The target is a MADS-box domain-containing protein from Pleosporales.

Target sequence: MTPTSRQALPHTRSRRAANNNFQKLTKTLHQKLTKLCLEYDTQVYFLAYRNGRFSGFVSANEAGQPWLPPGQETLVGLTHY

Starting minibinder: NMVGYSFEGISGREILRLLKRRGVDIRDPRERRAAVQVIKEFVQGNLPKLSDALARMLAKDIYDILAAEVNQ

Structure prediction before any mutation:
């Protein structure tokens, strides 16, 4: 039996389900990161790139001033002298 | 109090289109500073409470990812 009228292509459905699961997991992760920031005074920098889209979470401390994680400039400085 | 800023769905394709409209060639390393500035402004438009320093750091990381992808 091939119910072609009711279904998208299988890979299209799998991609849509995976994207939905990614969004749900990302939302849960951001909620937990928020808890770390608020309850445990934790500094966070998180950046993800998937399927051509960026998502992330960055924290600011004290009077809304962000912290600065070690960045590419620090690594480049070590390699350039 | 610590405050978190979250974002989802910032499109790399939109950023590449913006760079092209501004006449900035992401493949040219001499134009990196201009590309990062354009990306920083785009990021701050999406996250207006982000400081200049953090927005620029995020923009540099976004640039590195997109430039690497385009050069593949």
């Amino acid at each position: 039996m091939t119910p072609t009228s009711r279904q998208a292509l299988p890979h299209t459905r799998s991609r849509r389900a995976a994207n939905n699961n990614f969004q749900k997991l990302t939302k849960t992760l951001h909620q937990k990161l928020t808890k770390l920031c608020l309850e445990y005074d934790t500094q966070v920098y998180f950046l993800a790139y998937r399927n051509g889209r960026f998502s992330g979470f960055v924290s600011a401390n004290e009077a809304g001033q962000p912290w600065l994680p070690p960045g590419q400039e620090t690594l480049v400085g070590l390699t350039h002298y | 109090n610590m405050v978190g800023y979250s974002f989802e769905g910032i499109s790399g394709r939109e950023i590449l289109r913006l760079l092209k409209r501004r006449g900035v060639d992401i493949r040219d390393p001499r134009e990196r500073r201009a590309a990062v500035q354009v990306i920083k402004e785009f990021v701050q438009g999406n996250l207006p409470k982000l400081s200049d320093a953090l927005a620029r750091m995020l923009a540099k990381d976004i640039y590195d990812i997109l430039a690497a992808e385009v050069n593949q």

All structures and outcomes here come from computer prediction, and none from a laboratory assay.

Round 1 puts three aromatic side chains into the binder: G9Y, G12Y and L66W. The backbone of G9 hydrogen-bonds to target R53 and F54, that of G12 to target G52, and L66 lies against target Y49 and F54. Predicted affinity falls sharply, so the starting design remains the parent, which only an improvement replaces. The variant cannot be placed reliably, perhaps because the rings crowd closely paired backbones.

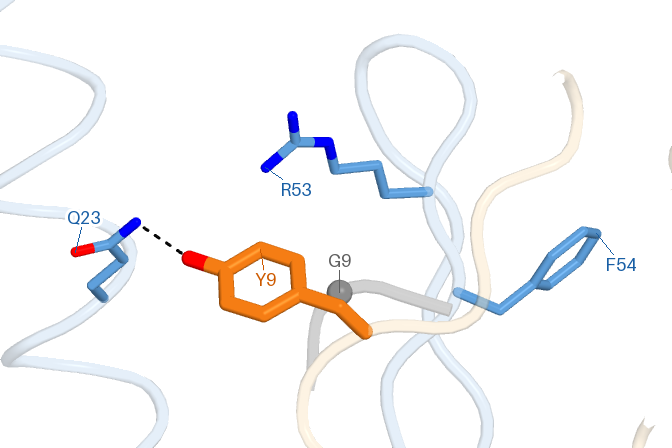
G9Y beside target Q23, R53 and F54, with the old side chain gray, the new one orange and target residues blue. Each close-up shows one of several predicted models, with close polar atoms joined by dashes; some don't hold up in repeat predictions, and the text doesn't count them.

Round 2 combines M2A and D61L. Binder M2 touches target C37, D41, Q43, A60 and N61, while binder D61 hydrogen-bonds to target Y45. The pair is predicted to destabilize the complex. Alanine only grazes target A60 and N61, and leucine trades the hydrogen bond for packing against target Y45 and L47. Either loss could be responsible.

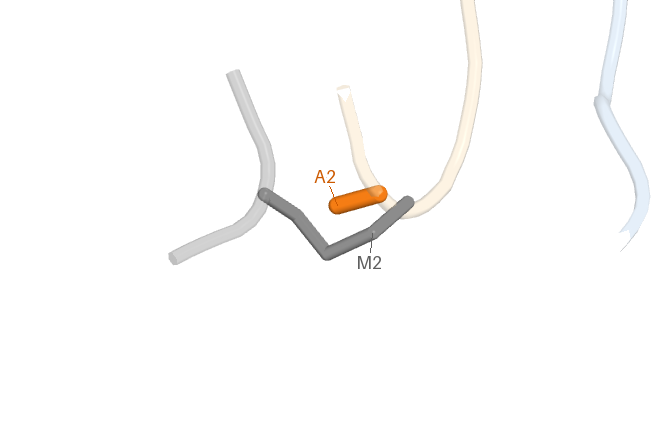
M2A, with the old binder laid onto the new pose and no target residue near enough to draw.

Round 3 tries E8N, D61N and I62L. The old residues meet target T26 and S55, Y45, and F54, respectively. Predicted affinity falls. Both asparagines form hydrogen bonds, to target S55 and Y45, and leucine adds target L47, so local contacts offer little explanation. Removing two negative charges may matter, as may binder M2 losing target C37, D41 and Q43.

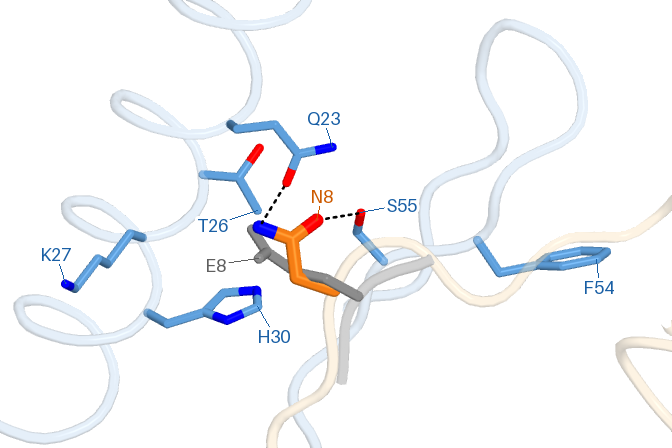
E8N among target T26, H30 and S55.

In round 4, V3S and F7L alter the binder's strand. V3 pairs its backbone with target A60; F7 pairs with target G56 and also packs against target L47, F54 and S55. The swaps are predicted to be harmful. Both backbone bonds survive, but leucine reaches only target G56, and binder M2 again loses contacts. Leucine probably cannot cover the surface that a flat ring does.

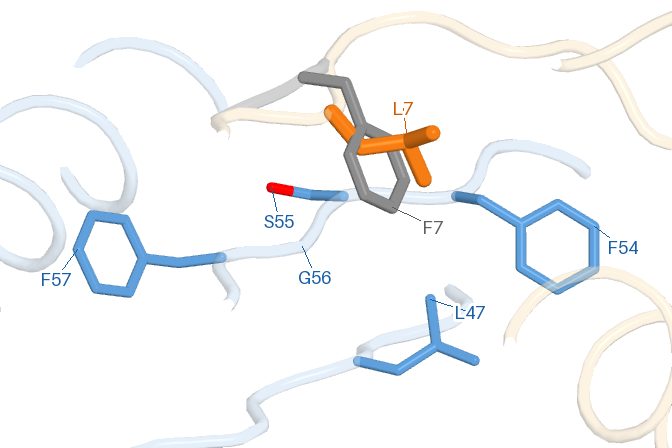
F7L with target L47, F54, S55 and G56.

Round 5 makes S6Y and E69T, where the serine touches target H30 and the glutamate hydrogen-bonds to target Y49. Predicted affinity drops. Tyrosine finds no new partner, and threonine scarcely reaches target Y49, probably being too short to keep the bond.

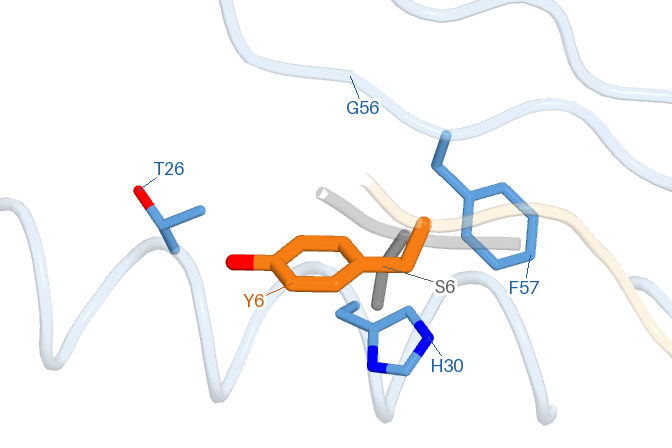
S6Y near target T26, H30 and F57.

Round 6 introduces two acids, G12E and R56D. Binder G12 bonds to the backbone of target G52, while binder R56 has no lasting target contact. Together they are predicted to destabilize the complex. Glutamate keeps the backbone bond and adds a hydrogen bond to target Y49, but binder L66 loses that tyrosine and binder E8 loses target S55. The new contact may displace a better one, or the added negative charge may be unfavorable.

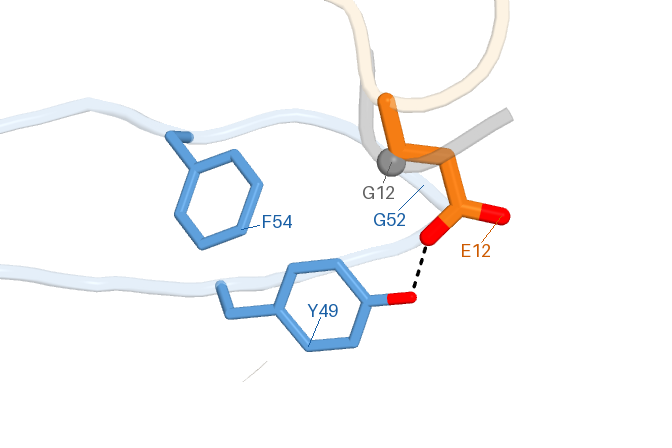
G12E beside target Y49, G52 and F54.

Round 7 enlarges two residues of the binder's third helix with A53V and I65F. The alanine grazes target L68, and the isoleucine rests on target Y49 and F54. Predicted affinity falls. Valine packs against target L68, while phenylalanine exchanges target Y49 for L47. Binder M2 also loses contacts, suggesting that extra bulk shifts the fit further along the interface.

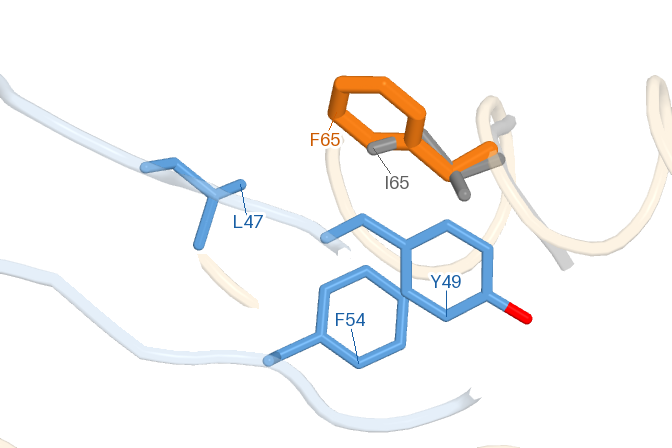
I65F with target L47, Y49 and F54.

Round 8 applies M2L and V3M to the methionine lying against target C37, D41 and Q43 and the valine paired with target A60. The change is predicted to be harmful. The backbone bond persists, but leucine only brushes target A60 and N61. As with alanine, the likely shortcoming is the loss of methionine's flexible reach.

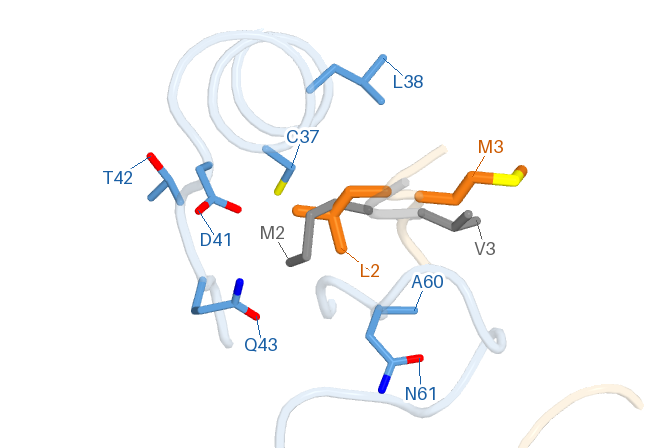
M2L and V3M near target C37, D41, Q43 and A60.

Round 9 pairs R13M with L66P. Binder R13 lightly touches target G52, and binder L66 contacts target Y49 and F54. Predicted affinity falls steeply, and no dependable pose emerges. Proline lacks the amide hydrogen that a helix needs, so it may distort the third helix.

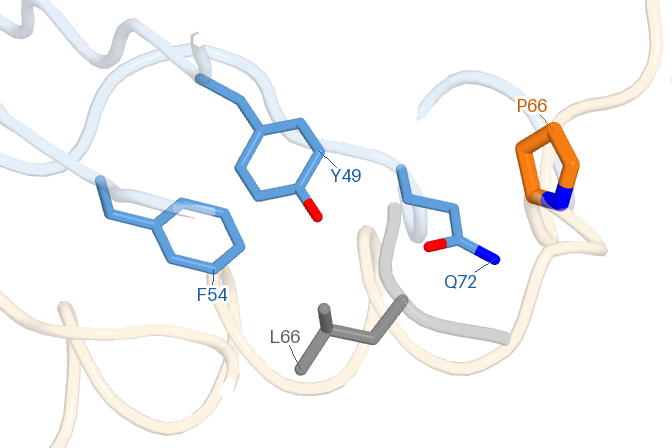
L66P laid onto the parent's pose, beside target Y49, F54 and Q72.

Round 10 makes S6H, F7L and L66F. The serine touches target H30, the phenylalanine covers target L47 and F54 to G56, and the leucine meets target Y49 and F54. The set is predicted to destabilize the complex greatly. Histidine gains a hydrogen bond to target H30 and contact with target F57, but binder L7 again keeps only target G56, and binder F66 loses target Y49. The lost packing plausibly outweighs the gains.

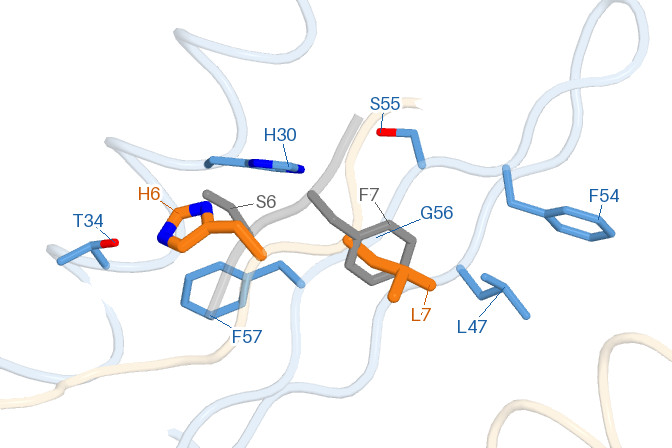
F7L and S6H with target H30, L47, F54 and F57.

Round 11 brings G4V and I10M to the strand. The glycine skims target F57, V58 and S59, and the isoleucine pairs its backbone with target F54. Predicted affinity rises, and this variant becomes the parent. Valine packs against target C37 and F57, while methionine keeps the backbone bond. Valine is the likelier contributor, since its branched side chain suits a strand and fills space that glycine leaves empty.

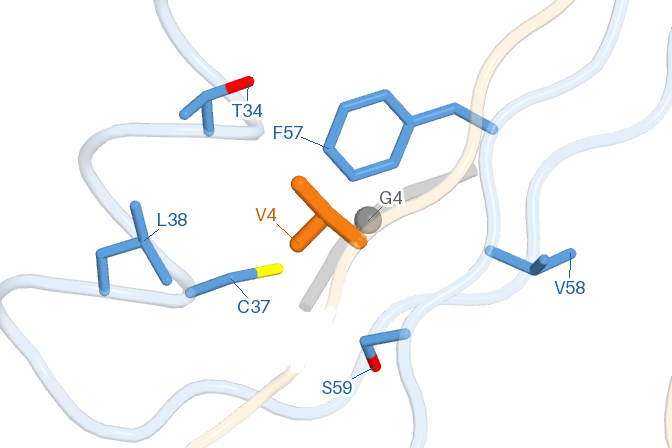
G4V among target C37, F57, V58 and S59.

Round 12 tests V3Q and F7M, at the valine paired with target A60 and the ring covering target L47, F54 and S55. Predicted affinity declines. Backbone pairing holds, but methionine, like leucine, touches only target G56. The repeated loss suggests that this site needs aromatic shape as well as hydrophobicity.

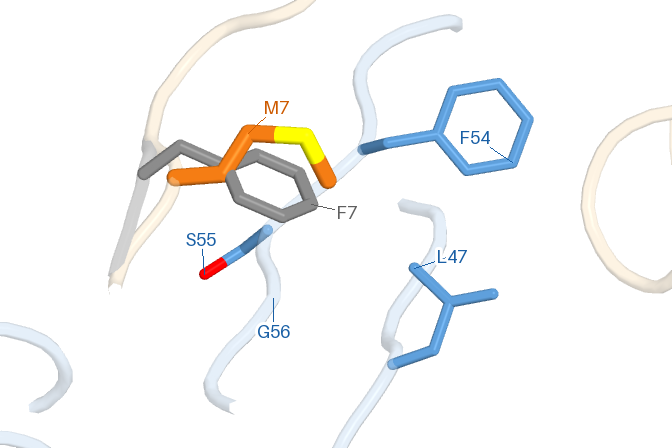
F7M beside target L47, F54, S55 and G56.

Round 13 makes V3A and P29A. The valine bonds to target A60 through its backbone, and the proline sits in a loop without steady target contact. The swaps are predicted to be harmless but bring no gain, and they are not kept. Alanine makes the same bond, so binder position 3 seems to contribute mainly its backbone.

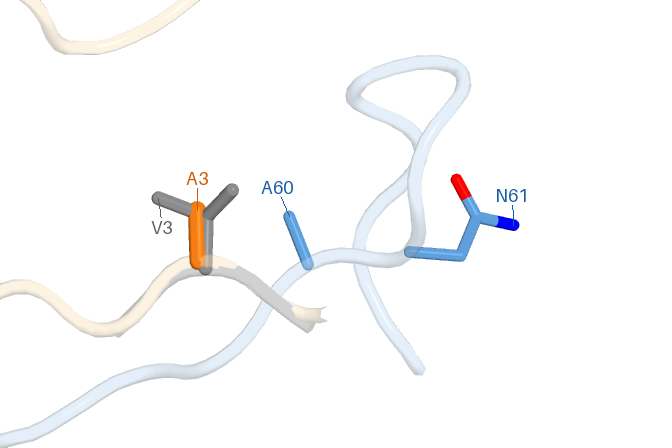
V3A next to target A60 and N61.

Round 14 combines the reversion M10I with L54A and I62M. Binder M10 pairs with target F54, binder L54 touches target V58 and P66, and binder I62 rests on target F54. The trio is predicted to stabilize the complex and is carried forward. Isoleucine keeps the backbone bond, alanine retains target P66, and methionine spans target L47 and F54. Less bulk at one point and more reach at another may seat the helix better.

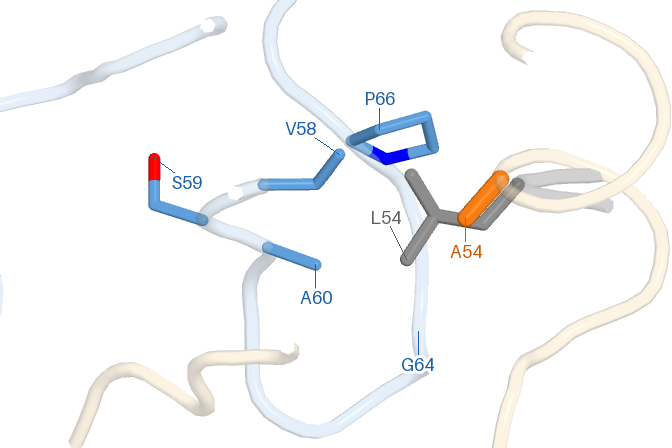
L54A near target V58, G64 and P66.

Round 15 tries S6A and L47I. The serine now touches target H30 and F57, while the binder's own L47 lies in a loop with no persistent target contact. Predicted affinity rises, giving a new parent. The contacts are unchanged and do not explain the gain, though a small nonpolar group may suit those two target rings better than a hydroxyl.

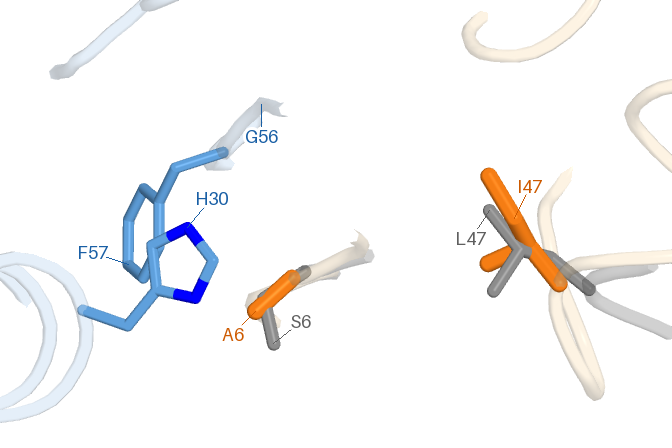
S6A and L47I, with target H30, G56 and F57.

Round 16 replaces two methionines through M57H and M62L. The first contacts target Y45, V58, P66 and L68, and the second target L47 and F54. Predicted affinity is about level, and the parent stays. Leucine preserves both contacts, while histidine keeps only target Y45 and L68. This helix face apparently tolerates some variation in packing.

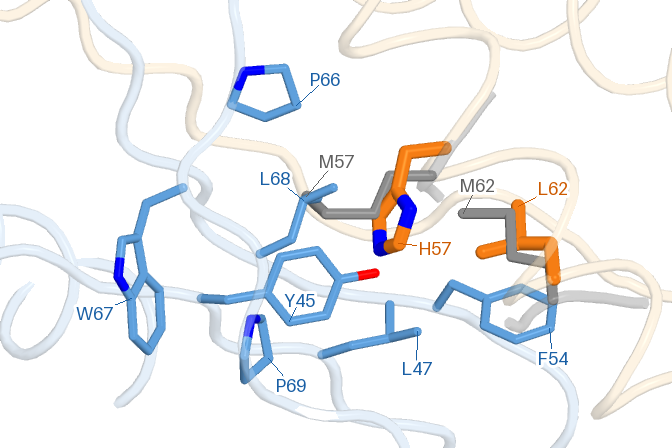
M57H and M62L among target Y45, L47, F54 and L68.

Round 17 makes E8K and L66A, where the glutamate touches target S55 and the leucine target Y49 and F54. The pair is predicted to be neutral and is not retained. Lysine hydrogen-bonds to target Q23 and lies against target T26 and H30, while alanine loses steady contact. Gain and loss may cancel, or binder L66 may contribute little.

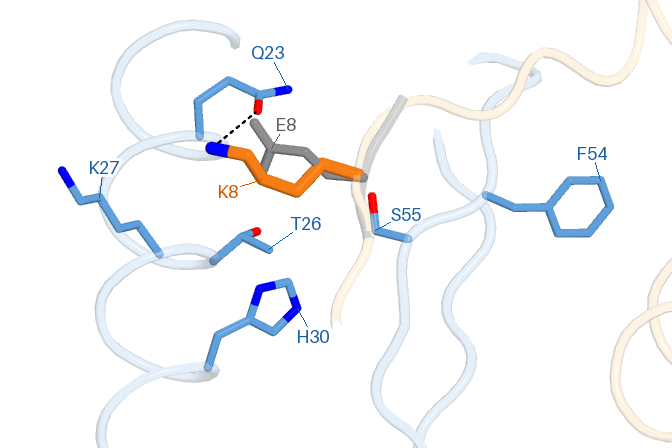
E8K with target Q23, T26, H30 and S55.

Round 18 combines I15L, L58Q and M62A. Binder I15 grazes target F54, binder L58 packs against target Y45 and V58, and binder M62 covers target L47 and F54. The swaps are predicted to be severely harmful. With no trustworthy pose, the cause is uncertain, but a polar amide and a shortened side chain probably undermine the helix's hydrophobic face.

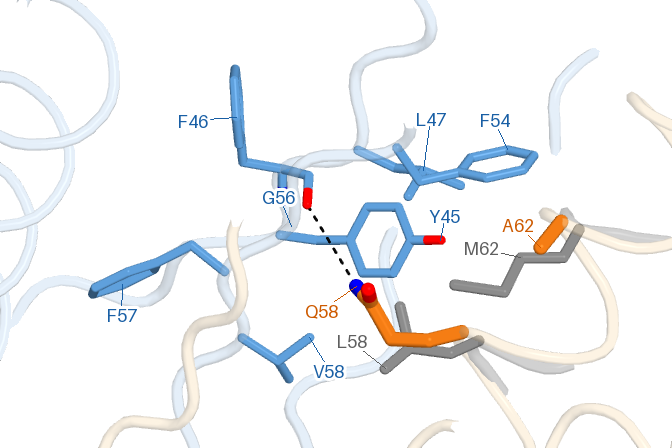
L58Q and M62A beside target Y45, L47, F54 and V58.

The best design comes from round 15. It carries G4V, S6A, L47I, L54A and I62M, and its predicted affinity is far above that of the start.

Final sequence: NMVVYAFEGISGREILRLLKRRGVDIRDPRERRAAVQVIKEFVQGNIPKLSDAAARMLAKDMYDILAAEVNQ

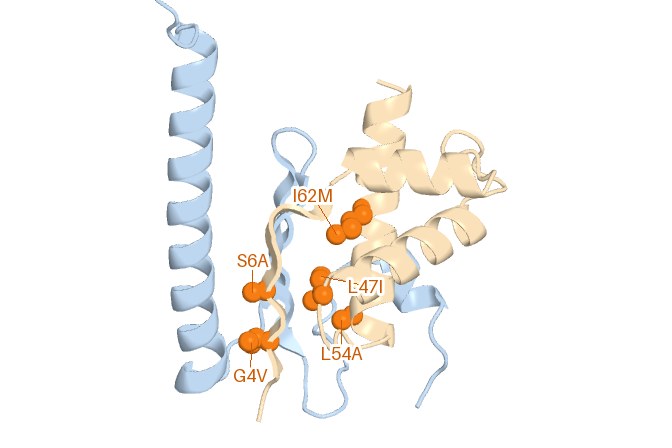
The final complex, with the target pale blue, the binder pale orange and side chains that differ from the start as orange spheres.

The predictions favor a binder that pairs a strand with the target's and lays a helix over the neighboring hydrophobic surface. Binder positions 3, 5, 7, 9, 10 and 12 supply backbone bonds along target G52 to A60. Around that pairing, the preferred binder side chains are a long methionine at 2, a branched valine at 4, a small alanine at 6 and an aromatic phenylalanine at 7, with glycine retained at 9 and 12.

On the binder's helix, the predictions favor a small residue at 54, aliphatic side chains at 58 and 65, and methionine or leucine at 62. Acids at 61 and 69 hydrogen-bond to target Y45 and Y49. Binder positions 3, 8 and 57 appear to allow some variation.

The changes to avoid in the binder are removing the ring at 7, shortening 2 or 69, adding bulk at 6, 9 or 12, placing proline or an aromatic at 66, and stripping hydrophobic packing from 58 and 62. Every round changes several residues together, so each single-position preference remains an inference.